# Mutations in a nanobody modelled against the enamine deaminase RidA

## The starting design

The starting design was a 124-residue nanobody (VHH) directed at the enamine deaminase RidA. All structures and binding effects described here were computed, not measured, and may be mistaken. Residues are numbered sequentially along each chain, without an antibody numbering scheme.

Target sequence: MQRRLISSGSPFEKPIGFSRAVRVGNTIAVSGTAPIAPGGGTAYPGDLYRQTLTCIEIIKDAIEKAGGGLEDVIRTRIMLVDITRWQEAASAHGKFFGDIRPASTFVEVSRFIDADWLVEMEADCVVA

Starting nanobody: QVKLEESGGGSVQTGGSLRLTCAASGRTDETYIFGWFRQAPGKEREFVSGIFLIDGYTGYADSVKGRFTISRDNAKNTVDLQMNSLKPEDTAIYYCAAEDMRFLHYDPSEHLYWGQGTQVTVSS

The nanobody sat on a surface made mostly of loops. Its CDR3 ran across the site: R102 formed a salt bridge with target D114, L104 and H105 lay against target F18, and F103 and Y106 against target I36. Binder E99 hydrogen-bonded to target S10. Beside this, the target's P11, F12, P15 and I16 formed a nonpolar patch covered by binder I33, F52, L112 and the framework aromatics F37, F47 and W114.

Each step mutated the running best and was compared with it.

## Step 1: I54→R

Binder I54, in CDR2, had no stable contact with the target. The I54→R variant was predicted to be a stronger binder and became the running best. The arginine packed against target I113 and hydrogen-bonded to its backbone, probably because its long, polar-tipped side chain could reach where isoleucine could not. Binder T31 also settled against I113, while F103 lost contact with target G41.

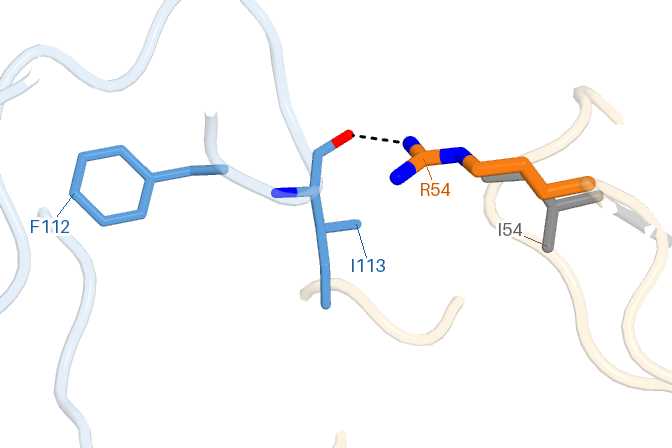
I54→R beside target F112 and I113, with the old side chain in gray, the new one in orange and target residues in blue. The close-ups each come from a single predicted structure, whose polar contacts are dashed; only those that persist from model to model count as bonds in the text.

## Step 2: M101→I

Binder M101, in CDR3, only grazed target I113. M101→I left predicted binding about as it was and was not kept. The isoleucine packed against I113, but binder T31 lost that contact and P108 lost target S10, so the gain may have been cancelled out.

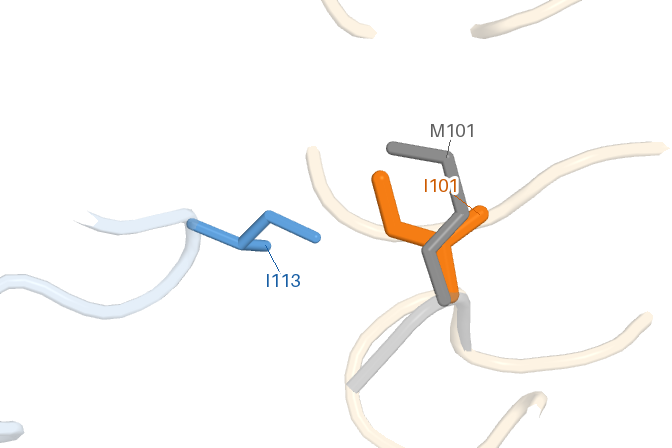
M101→I beside target I113.

## Step 3: G35→I, R54→Y and L112→Y

On the binder, G35 in CDR1 lay at the edge of target F12, R54 held target I113, and L112 in CDR3 rested on target P11. Under these mutations, predicted binding was far worse, and they were discarded. No reliable pose emerged, so neither contacts nor the share of each mutation could be assessed.

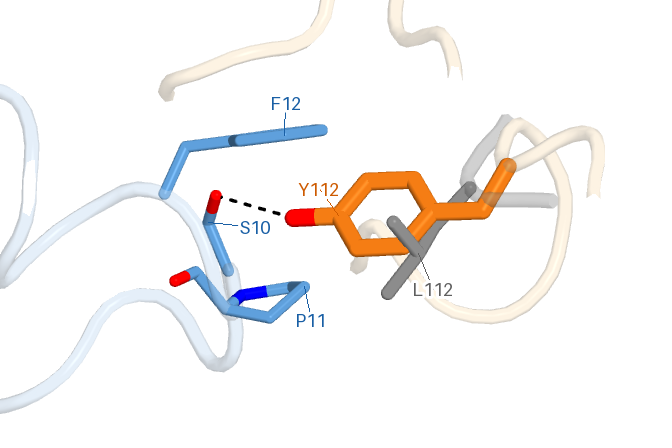
L112→Y with target S10, P11 and F12.

## Step 4: R102→S

Binder R102 lay along target I113, D114 and W117 and paired its charge with D114. The R102→S variant was a weaker binder in the prediction and was dropped. Serine hydrogen-bonded to D114 but supplied neither the charge nor the packing, which probably explains the loss. Binder R54 gained a bond to the backbone of target F112 but also came near the like charge of target R111.

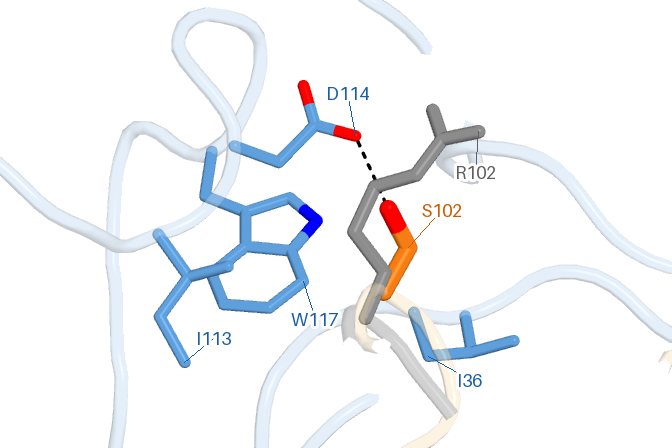
R102→S with target I36, I113, D114 and W117.

## Step 5: T31→V

Binder T31, in CDR1, rested against target I113. T31→V weakened computed binding and was not kept. Valine, though nearly the same shape, made no lasting contact with the target. The threonine hydroxyl may help to position this part of the loop.

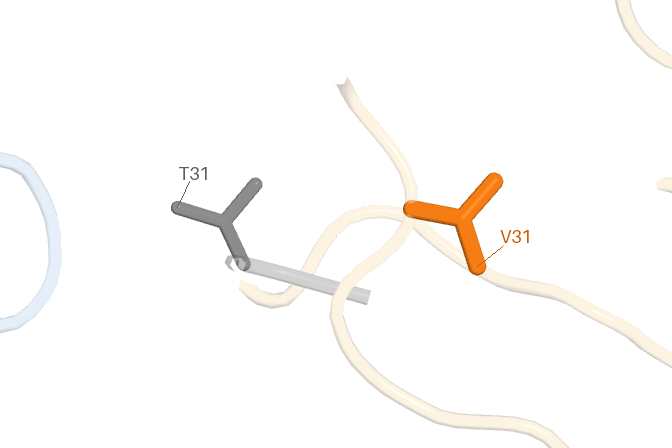
T31→V, with the old binder laid onto the new pose and no target residue close enough to be drawn.

## Step 6: M101→F

Binder M101, still in light contact with target I113, was replaced by an aromatic residue. Under M101→F, predicted binding was essentially unaffected, and methionine stayed. Like isoleucine, phenylalanine packed on I113 while binder T31 lost that contact and P108 lost target S10. Packing here appeared to exchange contacts without adding to the interface.

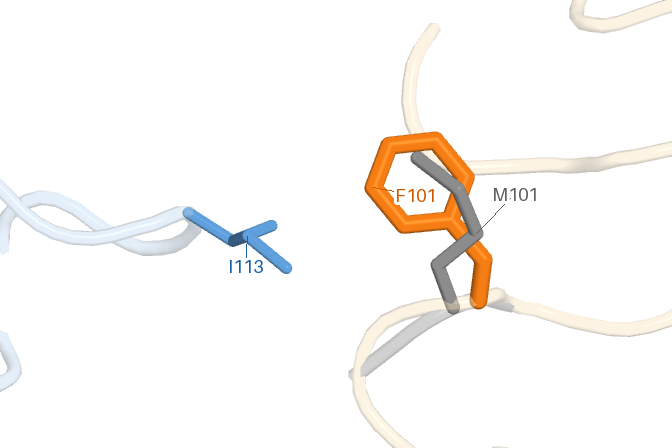
M101→F beside target I113.

## Step 7: F103→Y

Binder F103, in CDR3, lay against target I36 and G40. The F103→Y variant was predicted to bind more strongly and became the running best. The ring kept its packing, and the tyrosine hydrogen-bonded to the backbone of target G41. A glycine-rich loop leaves its backbone accessible, so the added hydroxyl probably found a partner at little cost.

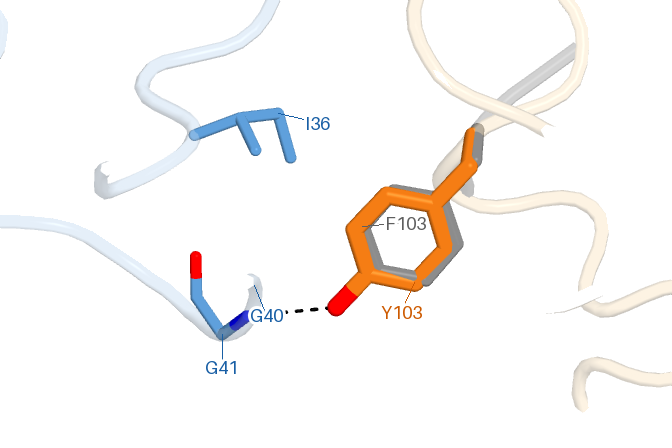
F103→Y with target I36, G40 and G41.

## Step 8: T31→N, E99→Q and L112→Y

Binder T31 touched target I113, E99 bonded to target S10 and lay against F12, and L112 covered target P11. Together these mutations greatly weakened predicted binding and were discarded. Q99 kept the glutamate's contacts, and Y112 spread over target G9, S10 and P11, bonding to the G9 backbone. However, N31 only brushed I113 and binder R54 no longer packed against it. That loosening may have contributed, but no single mutation could be blamed.

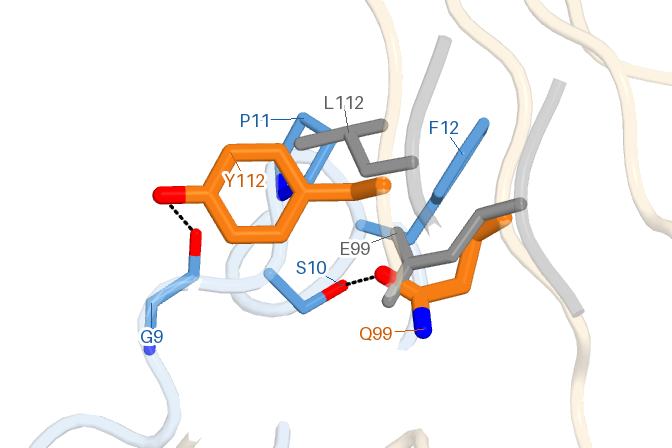
E99→Q and L112→Y with target G9, S10, P11 and F12.

## Step 9: T31→S

Binder T31, against target I113, was shortened by a methyl group. Under T31→S, modelled binding was far worse, and threonine was retained. Serine made no stable contact, and binder R54 also lost its packing on I113. Taken with the valine result, this suggested that the position needed both the methyl and the hydroxyl of threonine.

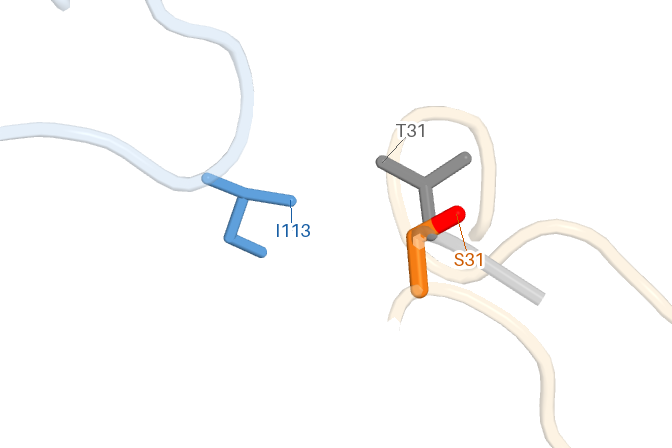
T31→S near target I113.

## Step 10: R54→G, L104→S and Y106→N

Binder R54 held target I113. In CDR3, L104 lay on target F18 with its backbone bonded to target S8, and Y106 packed against target I36 and the helix residue I58 while bonding to the A34 backbone. The triple variant was predicted to be a stronger binder and became the running best.

G54 made no stable contact, S104 kept the leucine's contacts, and N106 exchanged those of tyrosine for a hydrogen bond to R20, on a target strand. Binder H105 lost its bond to the backbone of target G32. Smaller side chains may have let CDR3 sit more comfortably, although this step did not separate the mutations.

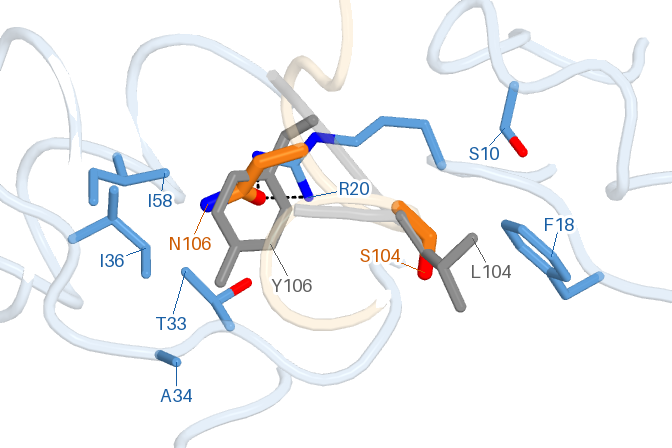
Y106→N and L104→S with target S10, F18, R20, T33, A34, I36 and I58.

## Step 11: S104→L

Binder S104, on target F18 and backbone-bonded to target S8, was returned to leucine. This reversion greatly weakened predicted binding and was not kept. Leucine made the same contacts, and binder H105 regained its bond to target G32, but N106 left target R20 for I36. Serine therefore mattered in this background, perhaps by allowing a loop shape that brought N106 to R20.

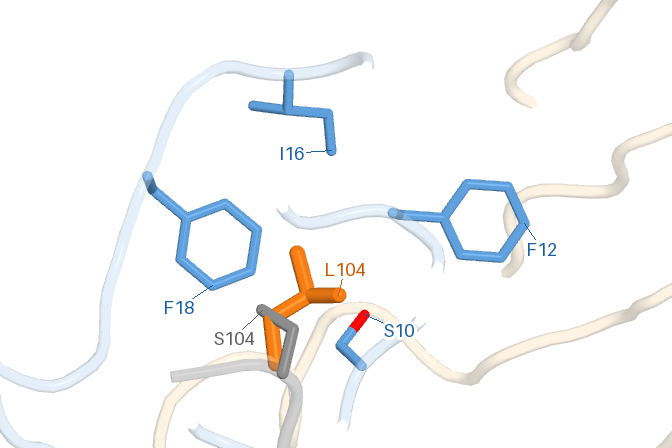
S104→L with target S10, F12, I16 and F18.

## Step 12: L112→Y

Binder L112, resting on target P11, was mutated alone. Under L112→Y, computed binding was far worse, and leucine stayed. Tyrosine covered target G9, S10 and P11, but binder P108 lost G9 and N106 switched from target R20 to the A34 backbone. The larger ring probably disturbed the seating of CDR3, despite touching more of the target.

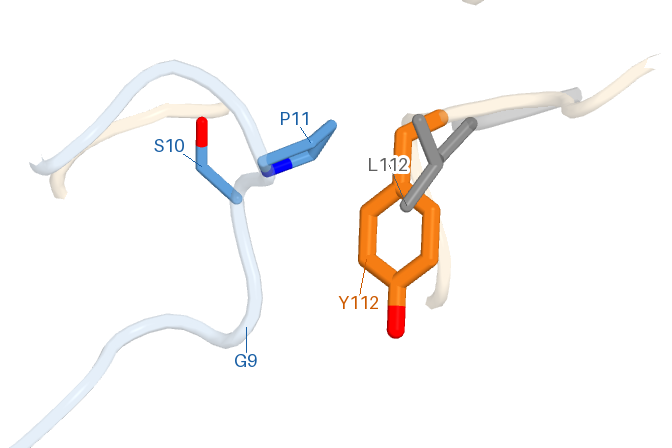
L112→Y with target G9, S10 and P11.

## Step 13: T31→S, N106→Y and L112→Y

Binder T31 touched target I113, N106 bonded to target R20, and L112 lay on target P11. This variant was a weaker binder in the prediction and was dropped. S31 only grazed I113, Y112 stayed on P11, and Y106 packed against target R20, I36 and I58 without the hydrogen bond. The loss was smaller than for L112→Y alone, suggesting that the effects depended on one another.

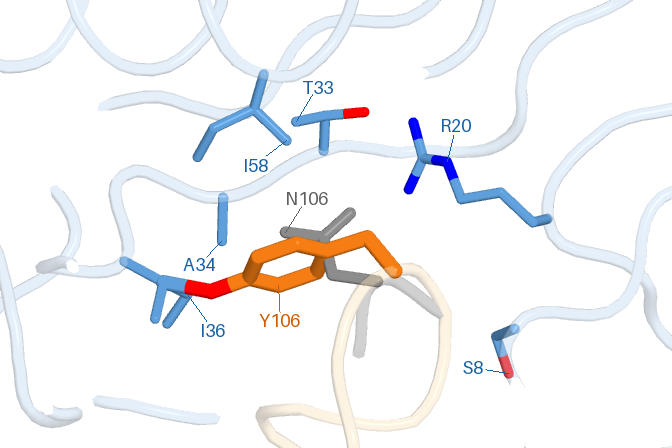
N106→Y with target S8, R20, T33, A34, I36 and I58.

## Step 14: S104→L, N106→Y and L112→Y

Binder S104 contacted target S8 and F18, N106 target R20, and L112 target P11. The combination weakened predicted binding and was not kept. L104 preserved the serine's contacts, Y106 lay on target I36 and I58, and Y112 spanned target G9 to P11. Binder D107 gained a salt bridge to target K65, but P108 came away from target S8, G9 and S10. That separation and the missing bond from position 106 to R20 may have outweighed the gains.

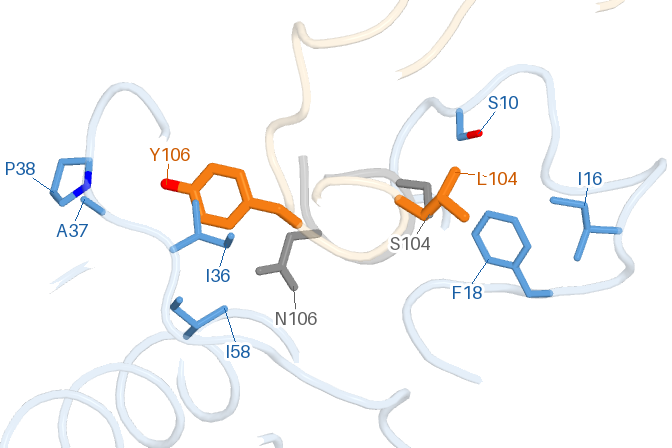
N106→Y and S104→L with target S10, I16, F18, I36, A37, P38 and I58.

## Step 15: G54→R, S104→L and L112→Y

Binder G54 had no stable contact, while S104 met target S8 and F18 and L112 covered target P11. Under these mutations, modelled binding was worse, and the running best was unchanged. R54 recovered its hold on target I113, and Y112 spanned target G9 to P11 and bonded to the G9 backbone. However, L104 lacked the bond to S8, binder P108 lost G9, and N106 again traded target R20 for A34. The restored arginine apparently did not make up for these shifts in CDR3.

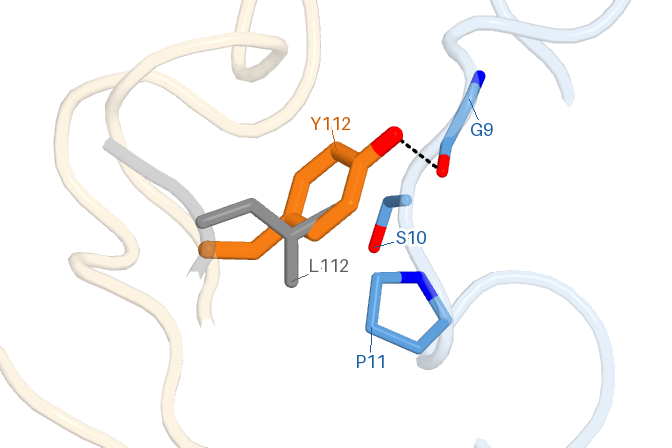
L112→Y with target G9, S10 and P11.

## Step 16: R102→L

Binder R102 still packed along target I113, D114 and W117 and formed the salt bridge to D114. The R102→L variant was predicted to be a far weaker binder and was discarded. No dependable pose was found. Leucine can offer an aspartate neither a charge nor even the hydrogen bond that serine made, which may explain the larger loss.

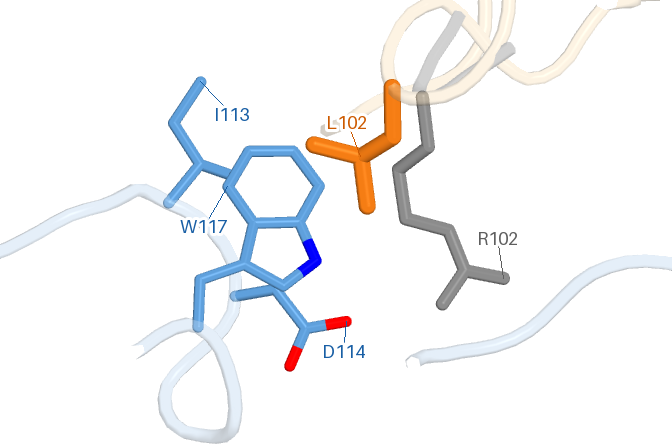
R102→L with target I113, D114 and W117.

## Step 17: N106→W, D107→Y and L112→Y

Binder N106 bonded to target R20, D107 brushed target S8, and L112 lay on target P11. These aromatic replacements weakened computed binding and were not kept. W106 packed on target I36, Y107 on target S8 and K65, and Y112 on target G9 and P11. The bond to R20 was gone and binder P108 lost target S8, G9 and S10, so the combined bulk may have lifted this stretch of CDR3.

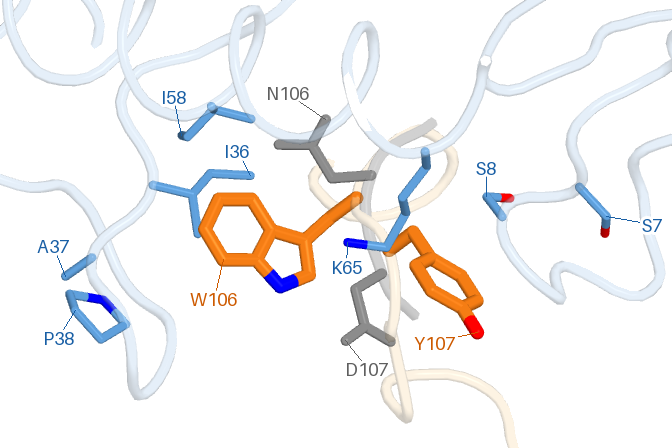
N106→W and D107→Y with target S7, S8, I36, A37, P38, I58 and K65.

## Step 18: T31→M, I33→M and H105→M

In CDR1, binder T31 touched target I113 and I33 touched target F12. Binder H105 lay on target F18 with its backbone bonded to target R20. Under these mutations, predicted binding was far worse, and they were discarded. The methionines kept all these contacts, and M33 added target I16, so the contacts did not explain the loss.

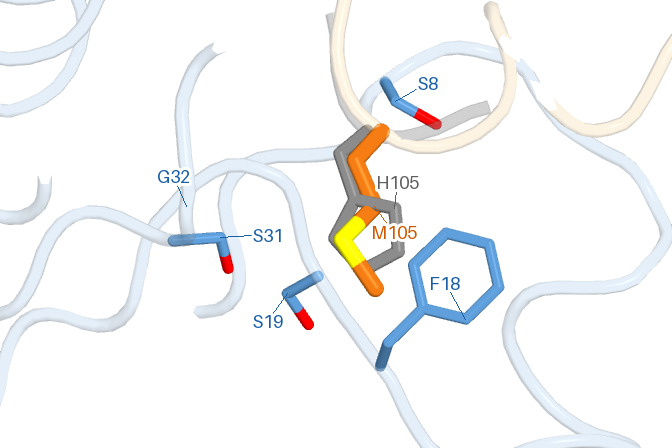
H105→M with target S8, F18, S19, S31 and G32.

## The final design

The overall best was the design from step 10, which differed from the start by I54→G, F103→Y, L104→S and Y106→N. It was predicted to bind far better than the starting nanobody, with a confidently modelled interface.

Final nanobody: QVKLEESGGGSVQTGGSLRLTCAASGRTDETYIFGWFRQAPGKEREFVSGIFLGDGYTGYADSVKGRFTISRDNAKNTVDLQMNSLKPEDTAIYYCAAEDMRYSHNDPSEHLYWGQGTQVTVSS

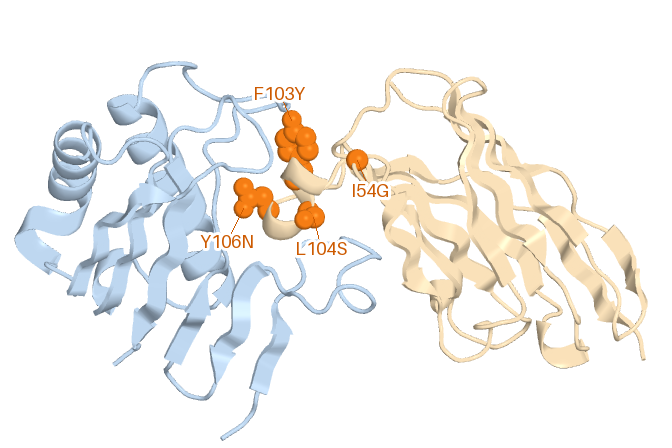
The whole final complex, with the target in pale blue, the binder in pale orange and side chains that differ from the start as orange spheres.

## What the target wants from a binder

The predictions favored an interface carried by CDR3. They preferred arginine at binder position 102, pairing with target D114 and packing along I113 and W117, and tyrosine at 103, covering target I36 and bonding to the G41 backbone. A small serine at 104 was favored alongside N106, which bonded to target R20, although the asparagine was never tested alone. In CDR1, threonine at 31 suited target I113 better than valine or serine.

The target's P11, F12 and P15 remained covered by the binder's nonpolar I33, F37, F47, L112 and W114. Binder E99 and P108 met the loop around target S10, and H105 lay on target F18. Of these, only L112 was tested singly. Position 101 tolerated other hydrophobic residues, and arginine at 54 helped early but was dispensable in the final combination.

The predictions disfavored removing the charge at 102, restoring leucine at 104 beside N106, and placing tyrosine at 112. Bulkier side chains that touched more of the target often came with lost contacts elsewhere, particularly those of binder N106 with target R20 and of binder P108 with target S8 to S10.